# Fitting a helical minibinder to a bacterial phosphatase

The target is D,D-heptose 1,7-bisphosphate phosphatase from Bacteroidota, possibly one domain of it: MKVVFLDRDGVINIERGEYTFRVEDFKIVDGLFDALQHLQEKGFRFIVITNQGGISKQIYNHSDVISVHSYMYEQFKAAGIDLLDVYYCPHHAFREKCICRKPDSLMLEKAIAKYDVDQSRSYFVGDSRRDVLAAEKAGVKGVKVTANDSLMNYLQQII

The starting design is a 65-residue minibinder: QYSFFEIVERFFDSLHEEAVYISNKADEDGIGDDEDVDKLINALLRLVRNGYRAFLRWHRRRRRA

This is the structural model for those sequences.
């Protein structure tokens, strides 16, 4: 199975410069679903890997993240995109010691083992250096995008 | 019902959260900067990480056999 791993903020939903933990603030990036439909036709599956350190900072909680991710699943389904799974890390580097927060590759390693992902045919699309570092540690190619850019502009890097 | 993989995954996720909780509690109690406490917490997190990775590698090898 080949997978495009996706960061959430700045790739799926608009990066606002603020924490996004309410459904009304979760705005899909223009061109996202057009790009994912193209990739799905090429045989890619999709898994989300996201740091949600606002939980550690007590700005929002797991229930808020679950609500936003339920909405995200609904939007993917409405667009005909099969979203396999979502992994999130609730920790923050300056508040906790943990083993899952990107650039650590553990969330990717979990998904790779669960779905038997072929890393050599798979990519991680993220807007941050820590996404590329996490991908490299897991043996997956990193595709660094500019936050809020249409993923349509990057399809030539995902073959 | 949860599969064997899901049960073991949940176990390691729970261990990880307990290790983080212990670390946070040490900080709250003002002993998080103690060198021996720090070594203990880092050893606990390393144990969880190594066990989790060994499980993930075993599961993947089993699926490919």
């Amino acid at each position: 199975m080949k997978v495009v791993f996706l960061d959430r903020d700045g790739v799926i939903n608009i990066e606002r410069g603020e924490y996004t933990f309410r459904v009304e603030d979760f705005k899909i990036v223009d061109g996202l679903f057009d790009a994912l439909q193209h990739l799905q036709e090429k045989g890619f599956r999709f898994i989300v890997i996201t740091n949600q350190g606002g939980i550690s900072k007590q700005i929002y909680n797991h229930s808020d993240v679950i609500s936003v991710h339920s909405y995200m699943y609904e939007q993917f389904k409405a667009a005909g995109i099969d979203l396999l799974d979502v992994y999130y890390c609730p920790h923050h580097a300056f508040r906790e010691k943990c083993i899952c927060r990107k650039p650590d590759s553990l969330m990717l390693e979990k998904a790779i083992a669960k779905y038997d992902v072929d890393q050599s045919r798979s990519y991680f699309v993220g807007d941050s250096r820590r996404d590329v570092l996490a991908a490299e540690k897991a043996g997956v190619k990193g595709v660094k995008v500019t936050a809020n850019d249409s993923l349509m502009n990057y399809l030539q890097q995902i073959i | 019902q949860y599969s064997f993989f899901e049960i073991v995954e949940r176990f390691f996720d729970s261990l990880h959260e307990e290790a983080v909780y212990i670390s946070n509690k040490a900080d709250e109690d003002g002993i998080g900067d103690d060198e021996d406490v720090d070594k203990l917490i880092n050893a606990l997190l390393r144990l969880v990480r190594n066990g989790y990775r060994a499980f993930l590698r075993w599961h993947r090898r089993r699926r490919r056999a």

The site on the target spans a loop carrying H91, K97, C98 and I99, a helix running from S105 to K114, and a following loop carrying D116. Two binder helices lie across this mixture of nonpolar and charged residues. Residues numbered above 65 belong to the target, and the others belong to the binder unless stated otherwise.

Every structure and every verdict on binding here comes from computation rather than measurement. Each round modifies the best design so far, and its substitutions are carried forward only if predicted binding improves.

## From the K97 loop to the target's helix

Round 1 makes the substitution D38W, and the variant is predicted to bind worse than the starting design. On binder helix 2, D38 forms a salt bridge with the target's K97. Tryptophan only grazes that lysine, and the hydrogen bond from binder N42 to K97 also disappears. A large neutral ring seems a poor exchange for a complementary charge.

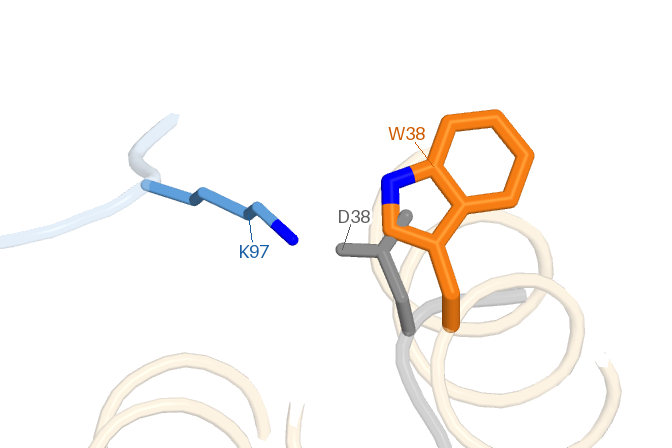
D38W beside target K97, with the old side chain in gray, the new one in orange and the target residue in blue. In every panel, a dashed line is a polar contact in that particular model; the text goes by what most predictions agree on, which may be fewer bonds.

In round 2, the Y52N variant shows reduced predicted binding. Y52, on helix 2, rests against target L106 and K110 and hydrogen-bonds to K110. The shorter asparagine scarcely reaches either, and the binder also loses F5's contact with K114 and R53's salt bridge with D104. The ring may help seat the binder beyond its immediate neighbors.

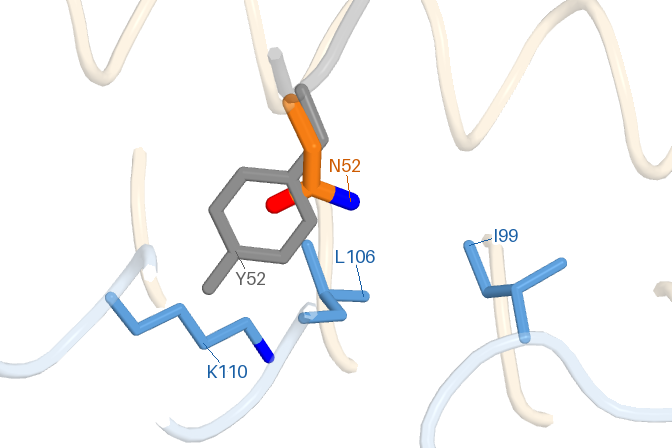
Y52N with target residues I99, L106 and K110.

Round 3 introduces L45G, and the modelled hold on the target is looser. L45, on helix 2, lies against target K97 and I99; with glycine, the binder cannot be placed reliably. Glycine both removes a nonpolar side chain and tends to destabilize helices, so either effect could contribute.

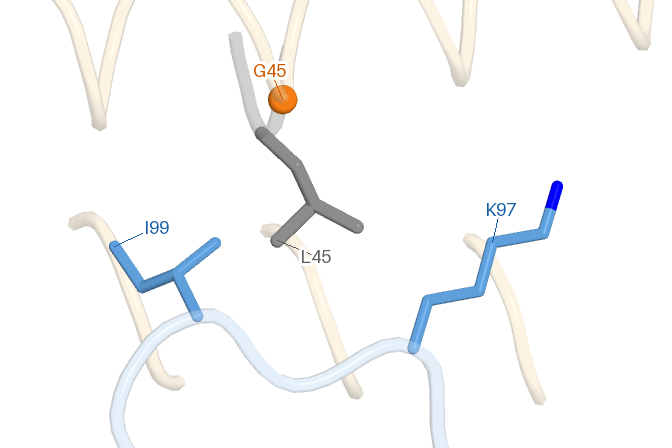
L45G with target residues K97 and I99.

Round 4 combines E17R and Y52W, which together are estimated to diminish binding. Beforehand, E17 on helix 1 hydrogen-bonds to target H91, while Y52 covers L106 and K110. The variant has no dependable bound arrangement. The charge reversal or the bulkier ring could be responsible, and the pair does not tell us which.

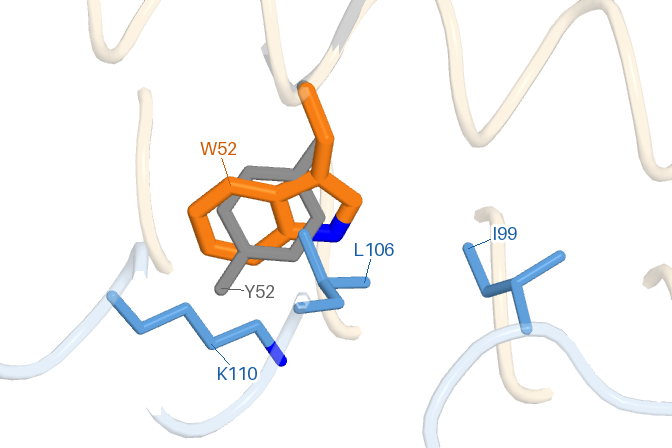
Y52W with target residues I99, L106 and K110.

Round 5 pairs Y52F with R63I, and this variant is predicted to bind better than the starting design. F52 keeps the packing against L106 and K110 without the hydrogen bond. Near the end of helix 2, I63 lies against target D116, replacing arginine's hydrogen bonds to the backbone of A113 and K114. Those polar contacts appear dispensable in this combination, although neither substitution can be credited alone. Both are carried forward.

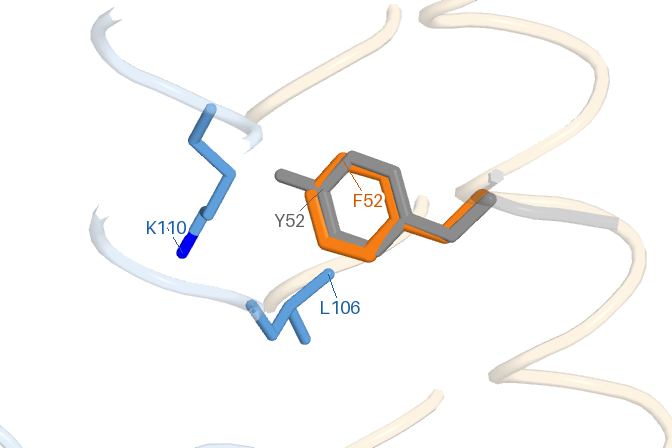
Y52F with target residues L106 and K110.

## Along binder helix 1

In round 6, the E6D variant shows essentially unchanged predicted binding. E6 only brushes target K114, and the shorter aspartate makes no lasting contact. There seems to be little to lose here in this design, and E6 stays.

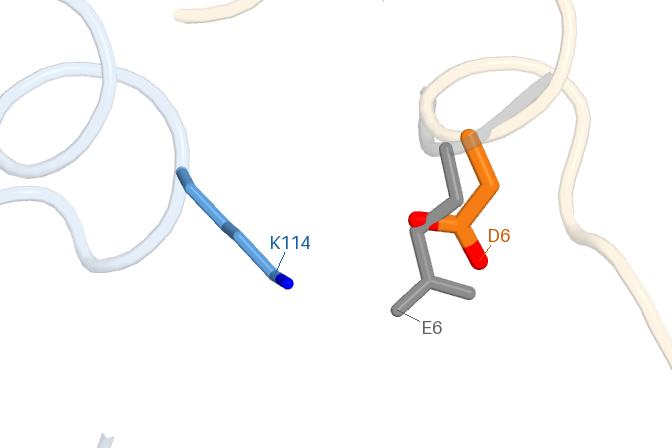
E6D with target residue K114.

Round 7 makes V20Y, and the computed hold is far looser than that of the best design so far. V20 nestles against target H91, E96 and C98. Tyrosine keeps H91 but exchanges the other two for K97 and a hydrogen bond to the target's S56, while binder D27 gains a salt bridge with R95. New contacts do not guarantee improvement: the large ring may disturb a fit that suits compact valine.

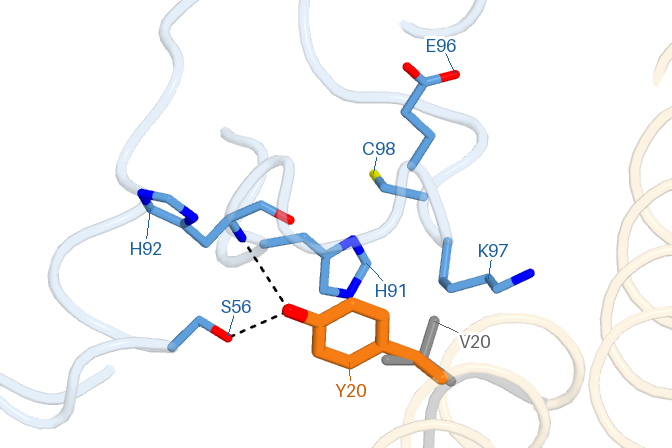
V20Y with target residues S56, H91, H92, E96, K97 and C98.

Round 8 tries V20F, which is estimated to diminish binding. Phenylalanine meets the target's S56, H91 and K97, again giving up E96 and C98. Added contacts from binder H16, D27 and I41 do not compensate. The two aromatic variants suggest a size limit, and the greater loss with tyrosine may reflect the difficulty of accommodating its hydroxyl.

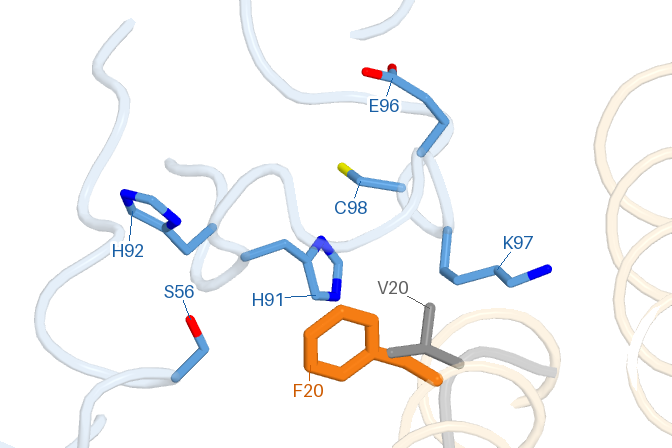
V20F with target residues S56, H91, H92, E96, K97 and C98.

## The I99 patch and its flanks

Round 9 combines V48H and R53K, and the variant is expected to bind far worse than the best design so far. On helix 2, V48 contacts target I99, and R53 forms salt bridges with D104 and E109. No reliable complex emerges after the change. Histidine brings polarity to a nonpolar contact, and lysine keeps the charge but lacks arginine's reach and branched tip; either could matter.

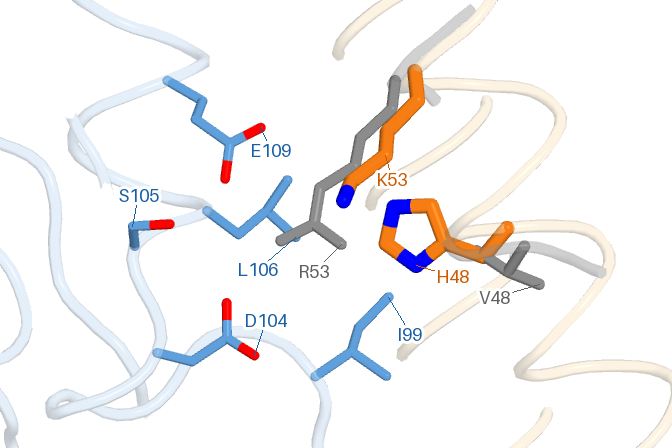
V48H and R53K with target residues I99, D104, S105, L106 and E109.

In round 10, the N24S variant shows about the same predicted binding. At this helix 1 position, both side chains merely skim target R95 and E96, as expected at the rim of an interface. The salt bridge from binder R53 to D104 is lost without evident cost. N24 is retained.

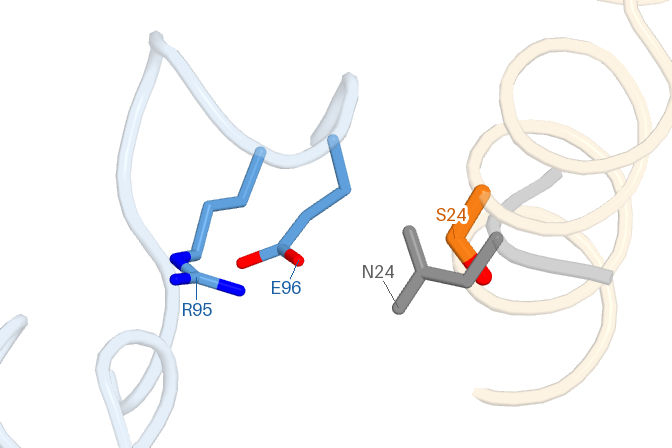
N24S with target residues R95 and E96.

Round 11 introduces L56N, and the predicted hold is looser. Binder L56, on helix 2, spans E109, K110 and A113 of the target's helix, whereas asparagine keeps only A113. Elsewhere, R64 gains packing against D116 and R53 loses its bridge to D104. Glutamate and lysine have nonpolar stems beneath their charged tips, and these probably suit leucine better than a polar amide.

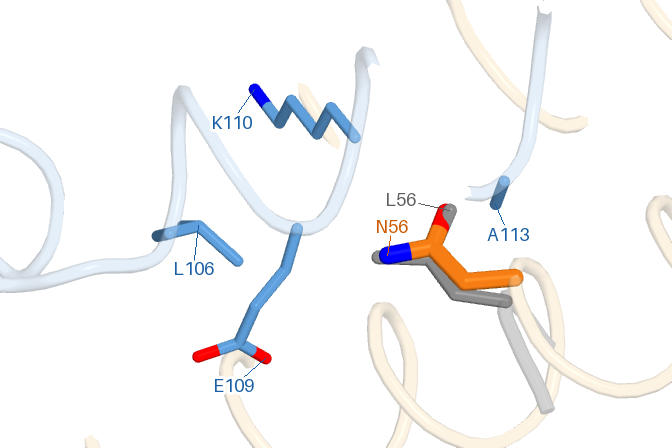
L56N with target residues L106, E109, K110 and A113.

Round 12 makes H16D, which is estimated to diminish binding sharply. From helix 1, H16 lies along target C98, I99 and C100 and hydrogen-bonds to the backbone of I99. With aspartate, the binder's position becomes uncertain. A short carboxylate offers neither the ring's flat surface nor its hydrogen-bond donor, which plausibly explains the loss.

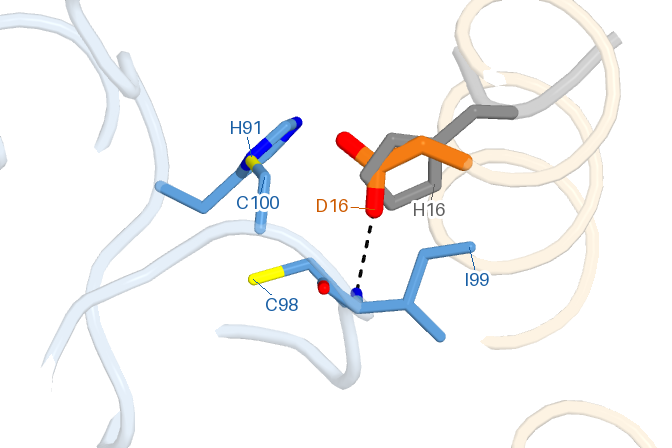
H16D with target residues H91, C98, I99 and C100.

## Nonpolar contacts on the target's helix and loop

Round 13 tries F5L, and the variant is predicted to bind far worse than the best design so far. F5, near the start of helix 1, leans on target K114, but leucine finds no stable contact. Helix 2 adjusts too: I63 moves from D116 to K114, while R60 and R64 gain packing against A113 and D116, respectively. The ring's reach may be what anchors this end of helix 1.

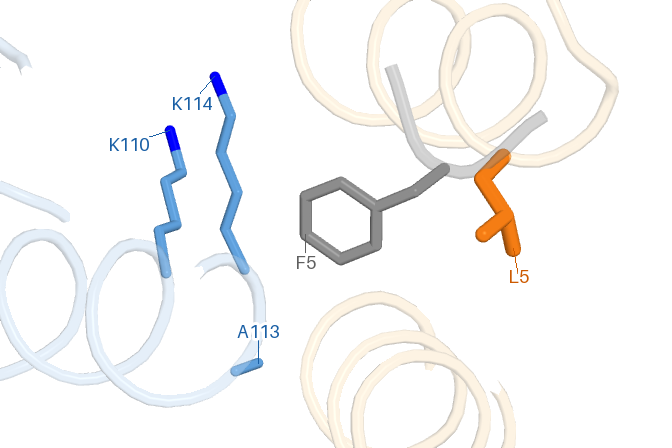
F5L with target residues K110, A113 and K114.

In round 14, the L56F variant shows improved predicted binding. Phenylalanine meets the same E109, K110 and A113 as leucine, while binder R60 gains contact with A113 and R53 loses its bridge to D104. Together with the asparagine result, this suggests that a broader nonpolar side chain covers the target's helix more fully. L56F is carried forward.

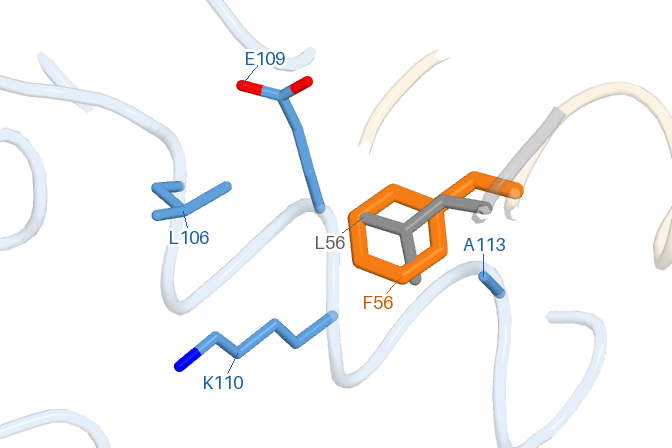
L56F with target residues L106, E109, K110 and A113.

Round 15 introduces L45F, and the modelled hold is firmer than that of the best design so far. F45 preserves leucine's contacts with target K97 and I99 and adds C98 between them. The order of glycine, leucine and phenylalanine is consistent with this loop rewarding greater nonpolar coverage from position 45. L45F is also kept.

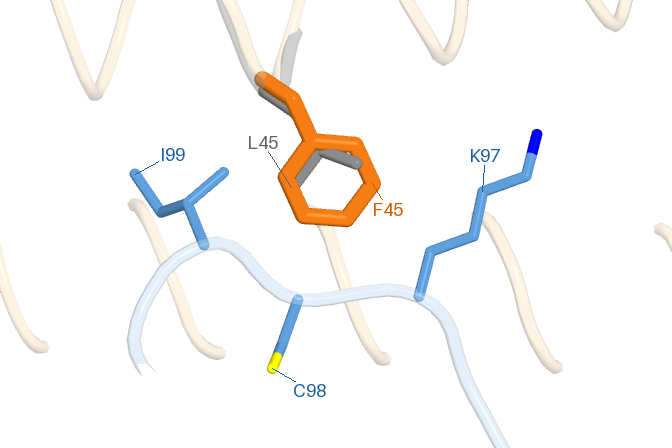
L45F with target residues K97, C98 and I99.

Round 16 makes two reversions, F52Y and F56L, which together are estimated to diminish binding. Y52 regains its hydrogen bond to K110, but L56 misses target L106, which F56 reaches in the current design. Binder F5 also loses A113, and E6 loses a salt bridge it now makes with K114. The result agrees with round 14, though it leaves the separate effect of the tyrosine hydroxyl unsettled. Both phenylalanines stay.

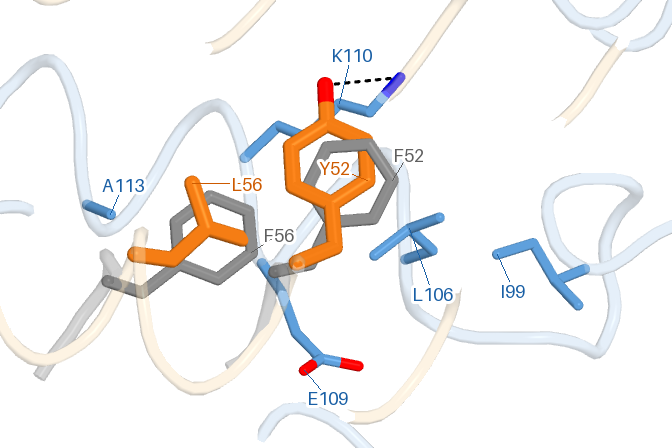
F52Y and F56L with target residues I99, L106, E109, K110 and A113.

## The acidic pair D104 and E109

Round 17 makes R53Q, and the variant is expected to bind far worse than the best design so far. R53 now forms a salt bridge only with target E109, and the glutamine variant yields no trustworthy placement. Glutamine is shorter and neutral, so loss of that charge pairing is a likely cause.

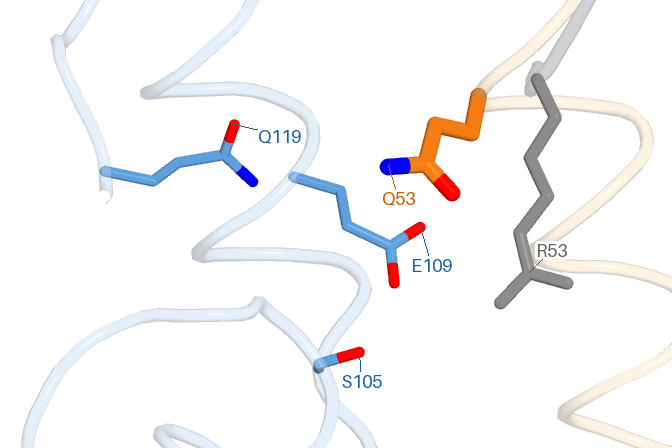
R53Q with target residues S105, E109 and Q119.

In round 18, the variant carrying R49K and R53Q shows greatly reduced predicted binding. On helix 2, R49 normally lies across target I99 and pairs with D104, beside R53's bridge to E109. The bound arrangement is again uncertain. Because R53Q alone produces a large loss, this round cannot show whether lysine is tolerated at position 49.

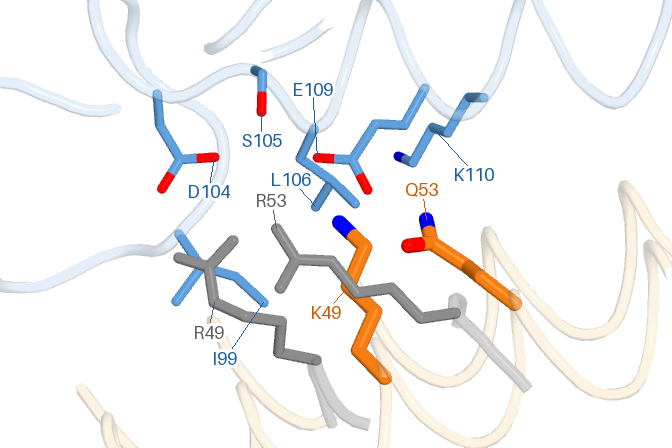
R49K and R53Q, laid onto the earlier design's pose, with target residues I99, D104, S105, L106, E109 and K110.

## The interface as a whole

The best design overall carries L45F, Y52F, L56F and R63I, and is predicted to bind far better than the start, with a confidently modelled interface. Its sequence is: QYSFFEIVERFFDSLHEEAVYISNKADEDGIGDDEDVDKLINALFRLVRNGFRAFFRWHRRRIRA

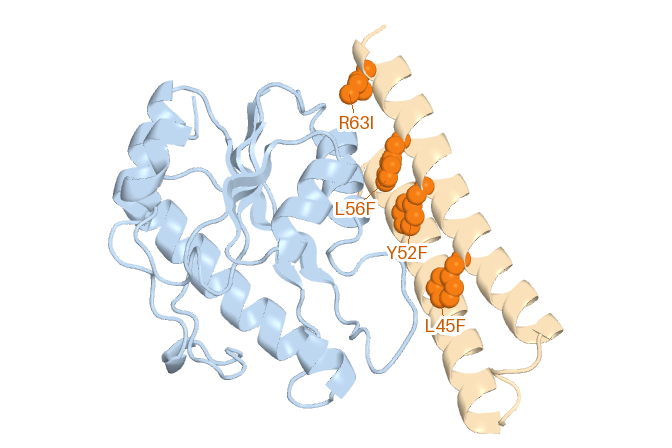
The final complex, with the target in pale blue, the binder in pale orange and the side chains that differ from the start as orange spheres.

The predictions favor a stripe of phenylalanines along binder helix 2: F45 against the target's K97 to I99, F52 against L106 and K110, and F56 across the helix from L106 to A113. The gains at 45 and 56 are shown individually, whereas F52 and I63 are supported only as a pair. On helix 1, the preferred residues are an aromatic F5 beside K114, H16 against the I99 backbone, and a compact V20 beside H91, E96 and C98.

Around this core, the predictions favor complementary charges, especially R53 opposite target E109 and D38 opposite K97. Binder D13, R49, R60 and R64 also form modelled salt bridges, but none is tested alone, and positions 6 and 24 tolerate the modest changes tried. The changes to avoid are small polar residues or glycine in the nonpolar stripe, leucine at 5, aspartate at 16, aromatic bulk at 20, and loss of the charge at 38 or 53.